The target is 2-amino-4-hydroxy-6-hydroxymethyldihydropteridine pyrophosphokinase from a Gammaproteobacteria bacterium: MPLLVLCIGSNENAAVNIRRALTELERRYGPLRCSNVYRSAAMGFDGADFLNLAALAETDEAVPDAISWLKQLELRLGRVPDRPSFSSRPIDIDVFVPGAADGAHGSLTVSHREVLDSAFILRPLAELLPDHKLAPDGPDLVELWTRFDKSRHPLSRVNLD

The starting binder is a nanobody: QVQLQESGGGLVQAGSSLRLACAATGSISSLYRMGWYRQAPGKQRGMVAIIRADGSTEYADSVKGRFTISRDNAKNTVYLQMNSLKPEDTATYYCHAIYDDDDSGGGGNLFYWGQGTQVTVSS

Computed backbone of the complex, before any changes:
């Protein structure tokens, strides 16, 4: 069964919005396997802390169809009736496509550079896909996480309850 | 939670053998994989060998044919048999284990590391 790999984040009413997203994802895809949830500090003074996690779903749905549905879900969960979706996105849901070239599926996919550079992406993905290698001869995600400079990118585990 | 305890390290001459062991204790759930990583002075920690729940294994190129990973399921223990040791095998060796989280706490895999055991190979 093919896996849909999701990277989920929020910095606005984050615990509530992530739970809402997970409920809708479970309704569409059935049982999810989720990583732990991690909080990271906002960079500088522009915003609230982020909460991030990753999730796996088993589905035969093609990646472009999943992306289309996820775009609609993001709008529904962040929609303010009078505002464009750009200004009202309390939830981000991106797809990580194992083995795909960067940019192959457009703006809602996670690039290899984002995995390498972002603790809040790498740590949750390493929990769910510990054997995955971004390059065939390279390190797996666990090894990448052990090498990651955690002092510059602190994460703390949180509970959504 | 799980504790990992390594044993079997030491100082040996090149060409010698050592056997490392890593015993897992505590609240053990379903194993996903166990393995060994190593870190030499001035180097990053790197994979040496892993064994998965289904028994499949993977080795770093530098140790293929010399090192063998095995597991005793009944004792929740993984072993690394290291033959034909070379000075470049000198490192701190860390046990790593990944378990499925069947309980509370998010549902993701649980990662554990041992404290490490020193292996020094003199020429």
């Amino acid at each position: 069964m093919p896996l849909l790999v999701l990277c989920i984040g929020s910095n606005e009413n984050a615990a509530v919005n992530i739970r809402r997203a997970l409920t809708e994802l479970e309704r569409r895809y059935g049982p999810l396997r989720c990583s732990n949830v991690y909080r990271s500090a906002a960079m500088g003074f522009d915003g609230a802390d982020f909460l991030n996690l990753a999730a796996l779903a088993e589905t035969d749905e093609a990646v472009p169809d999943a992306i289309s549905w996820l775009k609609q879900l993001e709008l529904r969960l962040g929609r303010v009736p009078d505002r464009p979706s750009f200004s009202s996105r309390p939830i981000d849901i991106d797809v990580f496509v194992p083995g795909a070239a960067d940019g192959a599926h457009g703006s809602l996919t996670v690039s290899h550079r984002e995995v390498l550079d972002s603790a809040f992406i790498l740590r949750p993905l390493a929990e769910l896909l510990p054997d995955h290698k971004l390059a065939p001869d390279g390190p797996d995600l666990v090894e990448l996480w052990t090498r990651f400079d955690k002092s510059r990118h602190p994460l703390s585990r949180v509970n959504l309850d | 939670q799980v504790q990992l305890q390594e044993s079997g390290g030491g100082l040996v001459q090149a060409g010698s053998s050592l056997r490392l062991a890593c015993a897992a204790t505590g609240s053990i759930s379903s194993l996903y994989r166990m393995g060994w990583y190593r870190q030499a002075p001035g180097k990053q920690r790197g994979m040496v060998a892993i064994i998965r729940a289904d028994g499949s294994t993977e080795y770093a190129d530098s140790v293929k044919g010399r090192f063998t990973i095995s597991r005793d399921n009944a004792k929740n223990t993984v072993y690394l048999q290291m033959n034909s040791l070379k000075p470049e095998d000198t490192a701190t060796y860390y046990c790593h284990a990944i378990y499925d989280d069947d309980d509370s706490g998010g549902g993701g895999n649980l990662f554990y590391w041992g404290q490490g055991t020193q292996v020094t190979v003199s020429s």

The binder initially covers the target's helical residues A126, E127, V142, E143, T146 and R147, and its loop residues R33, C34, P130, D131, K133 and D140. Numbering is sequential along each chain, with no antibody scheme, and both chains have an R33. All structures and binding outcomes here are computed, not measured.

## G107S

What does G107S do in the binder's CDR3 loop? Predicted affinity holds about level. Glycine only grazes the target's R33 and C34, and serine adds just a light touch on N36. The substitution is not kept.

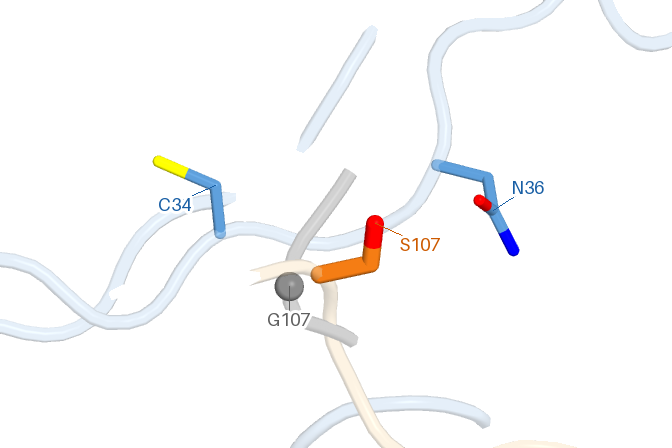
G107S near the target's C34 and N36, with the old side chain gray, the new one orange and target residues blue. In every panel, a dashed line is a polar contact in that particular model; the discussion ignores those that don't recur across predictions.

## G107E and N109P

How do G107E and N109P fare together in CDR3? Computed binding goes up, making this mutant the best design so far. E107 forms a salt bridge with the target's R157. Proline gives up asparagine's hydrogen bonds to the target's R33 and E127 backbone, but still rests against E127, and its backbone bonds to N36.

The binder's G108 also switches its backbone hydrogen bond from C34 to N36, and its F111 gains packing against R123 and W145. Proline's rigid ring may favor this arrangement, though the pair shares the credit.

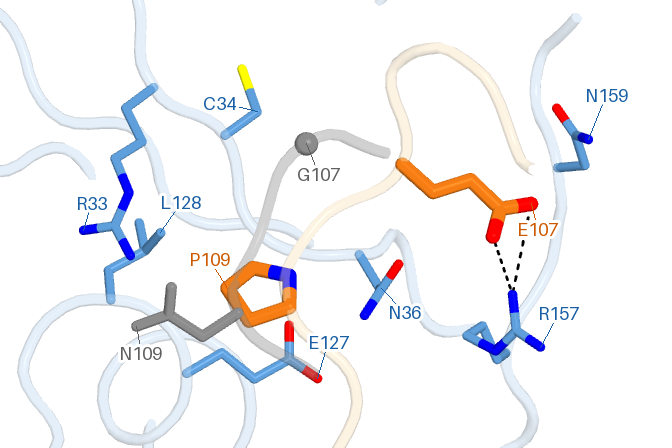
G107E and N109P with the target's R33, C34, N36, E127 and R157.

## L110D

Does L110D, further along CDR3, make a difference? Computed binding hardly moves. Leucine only brushes the target's N36 and R157, whereas aspartate makes a salt bridge with R157. The cost of shedding water from the charges may offset the attraction. Leucine stays.

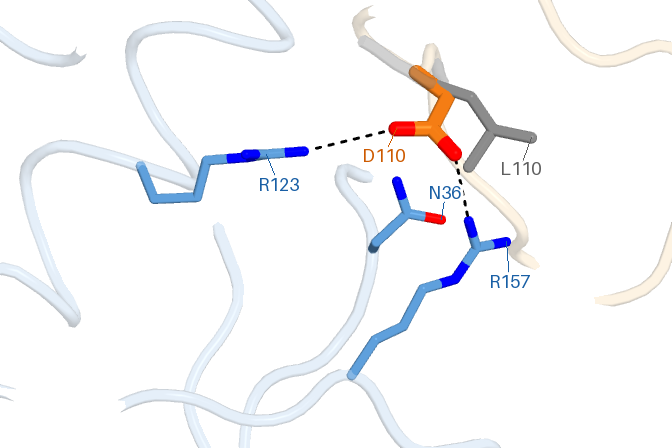
L110D beside the target's N36, R123 and R157.

## R33D

What follows from R33D in the binder's CDR1? The predicted effect is strongly negative, and the mutant is dropped. Arginine forms salt bridges with the target's D131 and D140, hydrogen-bonds to the P130 backbone, and lies against P130 and V142. A short, negative aspartate would probably be repelled here, although the mutant cannot be placed reliably.

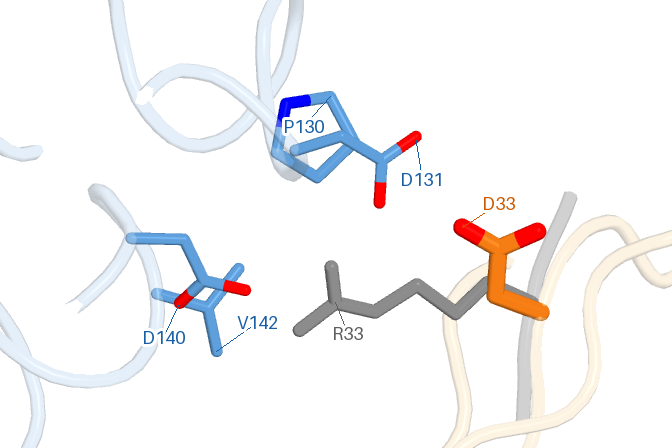
R33D laid onto the earlier pose, by the target's P130, D131, D140 and V142.

## I50L and G108S

What about I50L in CDR2 with G108S in CDR3? Predicted affinity decreases, so neither is kept. Both residues at 50 merely skim the target's D140. Serine hydrogen-bonds to N36 and its backbone, where glycine bonded through its own backbone, while the binder's R33 loses its packing against V142. The loop may need glycine's backbone freedom, but neither substitution is tested alone.

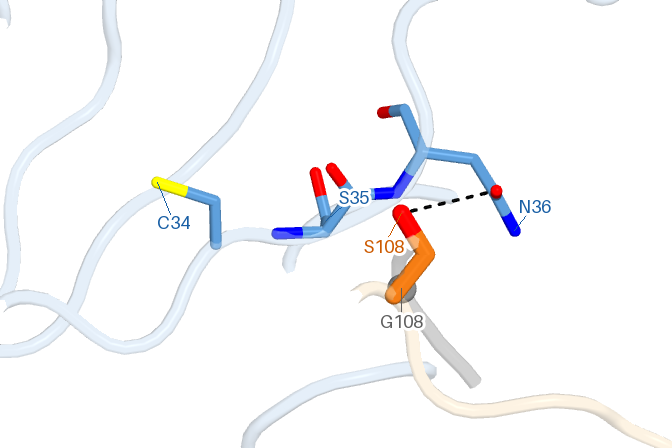
G108S next to the target's C34, S35 and N36.

## G106Y

How does G106Y in CDR3 turn out? It is computed to be favorable, and the mutant becomes the best design so far. Neither glycine nor tyrosine holds a lasting contact with the target, so the contacts leave the gain unexplained.

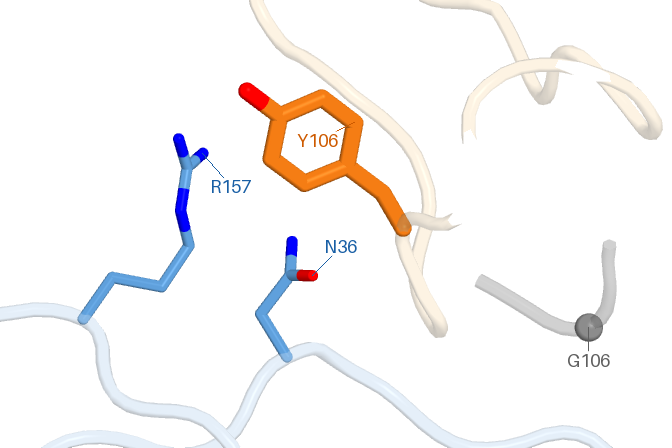
G106Y near the target's N36 and R157, with the old binder laid onto the new pose.

## D103R

What does the CDR3 charge reversal D103R do? The predicted effect is about neutral. Neither side chain engages the target consistently, which probably explains why charge matters little here. Aspartate is retained.

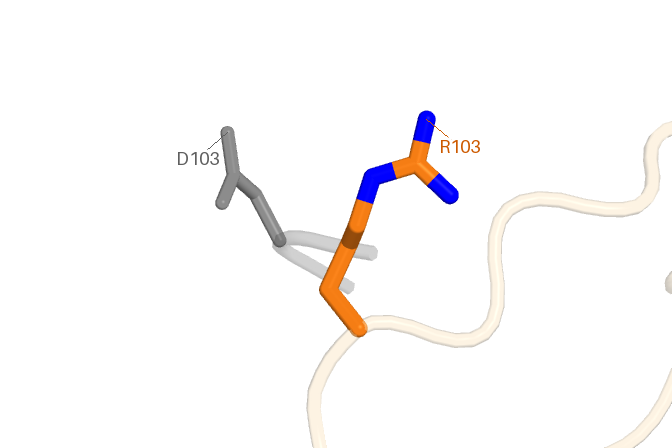
D103R, with the old binder laid onto the new pose and no target residue close enough to draw.

## Y32L

What comes of Y32L in CDR1? Predicted affinity is essentially unchanged. Tyrosine touched the target's P130 and D131 in the starting design, but by now has no stable contact, and leucine makes none either. The ring therefore seems dispensable, though the substitution is not adopted.

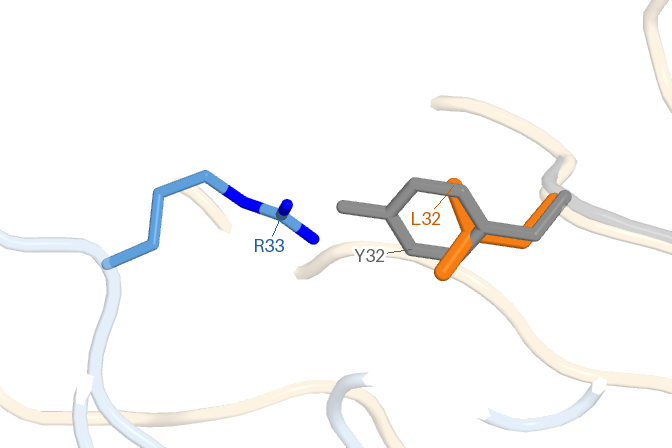
Y32L near the target's R33.

## R52L and F111P

What happens with R52L in CDR2 and F111P in CDR3? Computed binding goes down sharply, and both are discarded. R52 lies against the target's D131 and forms a salt bridge that leucine cannot make. F111 covers R123, A126 and E127, a surface probably too broad for proline. Either loss could be responsible, and the mutant's position on the target is uncertain.

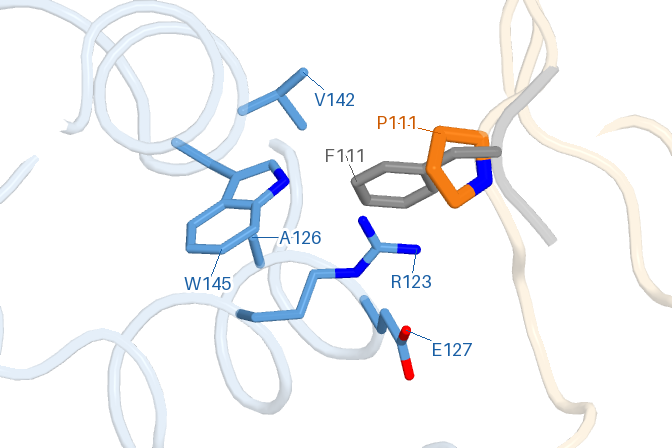
F111P laid onto the earlier pose, facing the target's R123, A126, E127, V142 and W145.

## R33G and I98M

How does the binder respond to R33G in CDR1 with I98M in CDR3? The pair is computed to be highly unfavorable and is left behind. Glycine removes the side chain that bridges the target's D131 and D140, while flexible methionine replaces a branched isoleucine resting on P130. No dependable pose emerges. Given R33D, losing arginine is a plausible cause, but methionine may contribute.

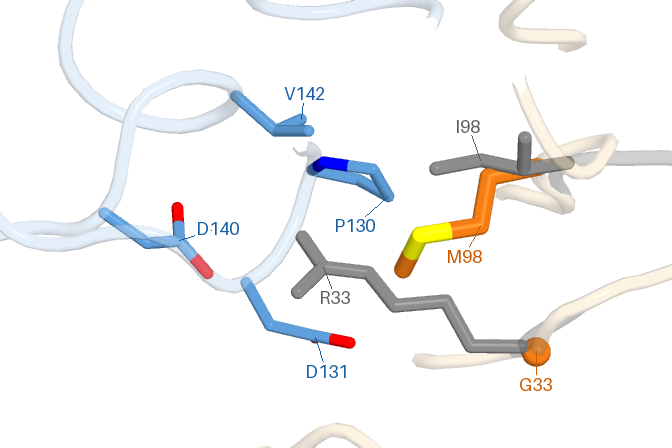
R33G and I98M laid onto the earlier pose, with the target's P130, D131, D140 and V142.

## R52S and Y106F

Where do R52S in CDR2 and Y106F in CDR3 lead? Predicted affinity decreases steeply, and neither is carried forward. Serine cannot replace arginine's salt bridge to the target's D131, while phenylalanine removes only a hydroxyl from a residue with no firm contact. That points toward R52, although the substitutions are not separated and the mutant's pose is unreliable.

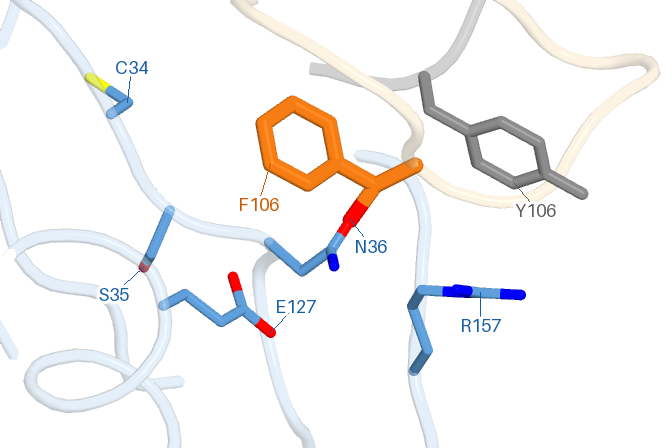
Y106F with the target's C34, S35, N36, E127 and R157.

## Y32V and E107G

What is the result of Y32V in CDR1 with E107G in CDR3? The predicted effect is positive, giving a new best design so far. Valine lightly touches the target's P130, where tyrosine had no regular contact. E107 has already lost its salt bridge to R157 and only grazes C34 and N36, as does the restored glycine. Such faint contacts do not explain the gain or show which substitution supplies it.

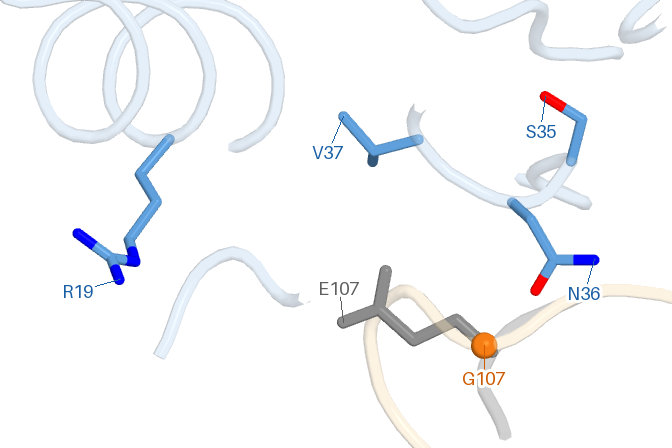
E107G near the target's R19, S35, N36 and V37.

## I98M and P109H

How do I98M and P109H work out in CDR3? Computed binding goes down by a wide margin, so both are rejected. Methionine keeps isoleucine's contact with the target's P130 and also reaches E127. Histidine retains proline's contacts and adds hydrogen bonds to the target's R33 and E127. The binder's D101 gains bonds to N36 and R157, but its G108 loses the one to N36. The extra contacts may not repay a rearranged loop, though methionine's share is unknown.

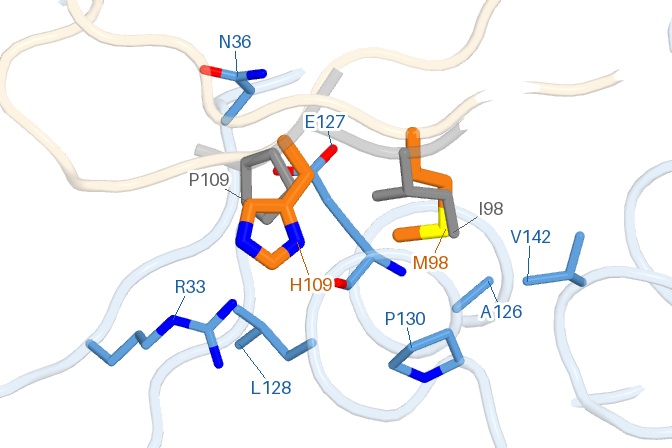
I98M and P109H among the target's R33, N36, E127, P130 and V142.

## I50L and Y106R

What does I50L in CDR2 do alongside Y106R in CDR3? Computed binding stays much the same, and neither is adopted. Leucine skims the target's D140 just as isoleucine does. Tyrosine now brushes R19, S35 and N36, while arginine finds no steady partner. Position 106 may not need a ring, and the result hints that G108S drove the earlier decline with I50L.

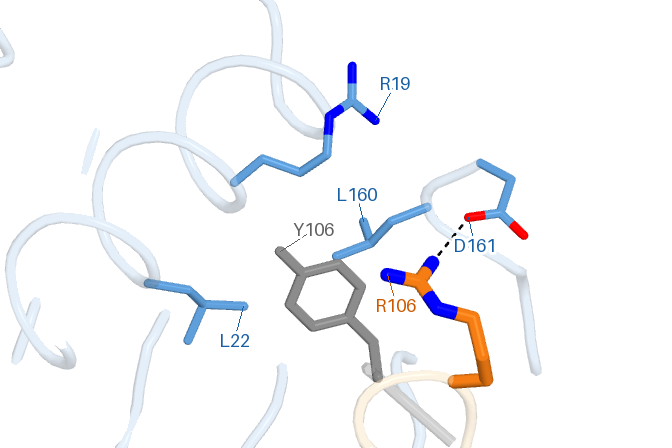
Y106R with the target's R19, L22, L160 and D161.

## P109Q

And what of P109Q in CDR3? It is computed to be very unfavorable, so proline stays. Glutamine preserves the packing against the target's E127 and the backbone bond to N36, and adds a backbone bond to E127. However, the binder's G108 switches from N36 back to C34. Both replacements for proline break that G108 bond to N36, suggesting that the ring helps set the loop's shape.

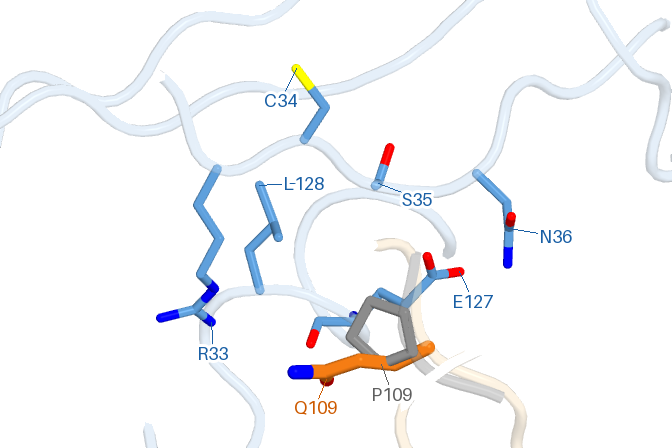
P109Q beside the target's R33, C34, N36 and E127.

## What the target favors

The best design overall carries Y32V, G106Y and N109P, with a confidently modelled interface and far higher predicted affinity than the start: QVQLQESGGGLVQAGSSLRLACAATGSISSLVRMGWYRQAPGKQRGMVAIIRADGSTEYADSVKGRFTISRDNAKNTVYLQMNSLKPEDTATYYCHAIYDDDDSGYGGPLFYWGQGTQVTVSS

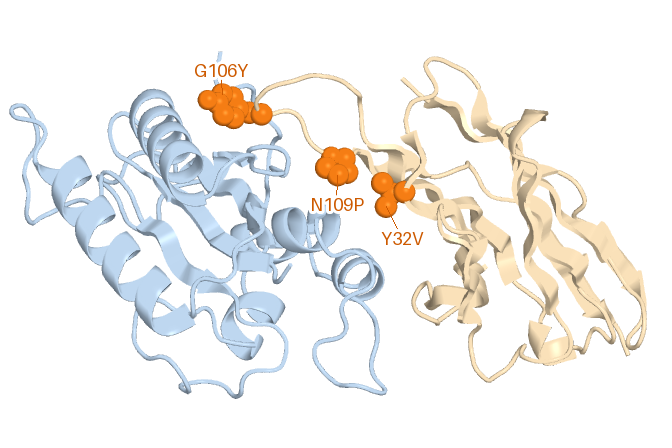
The final complex, with the target pale blue, the binder pale orange and side chains that differ from the start as orange spheres.

The predictions favor long, positive side chains at binder positions 33 and 52, facing the target's acidic D131 and, for 33, also D140. They favor glycine at 108 and proline at 109, whose backbones bond to N36. The best design also has branched, hydrophobic I98 against P130 and aromatic F111 across R123, A126, E127, V142 and W145, though neither is changed alone.

Untested support comes from the binder's E58, paired with the target's K133, and from framework residues: Q44 against R147, R45 and W113 against T146, and the M47 backbone bonded to E143. Binder positions 32, 103, 106, 107 and 110 appear more tolerant.

The predictions argue against removing either arginine at 33 or 52, and against replacing P109 with a flexible polar residue. Extra hydrogen bonds or salt bridges do not by themselves raise computed binding, and seem a poor trade when they disturb the CDR3 backbone.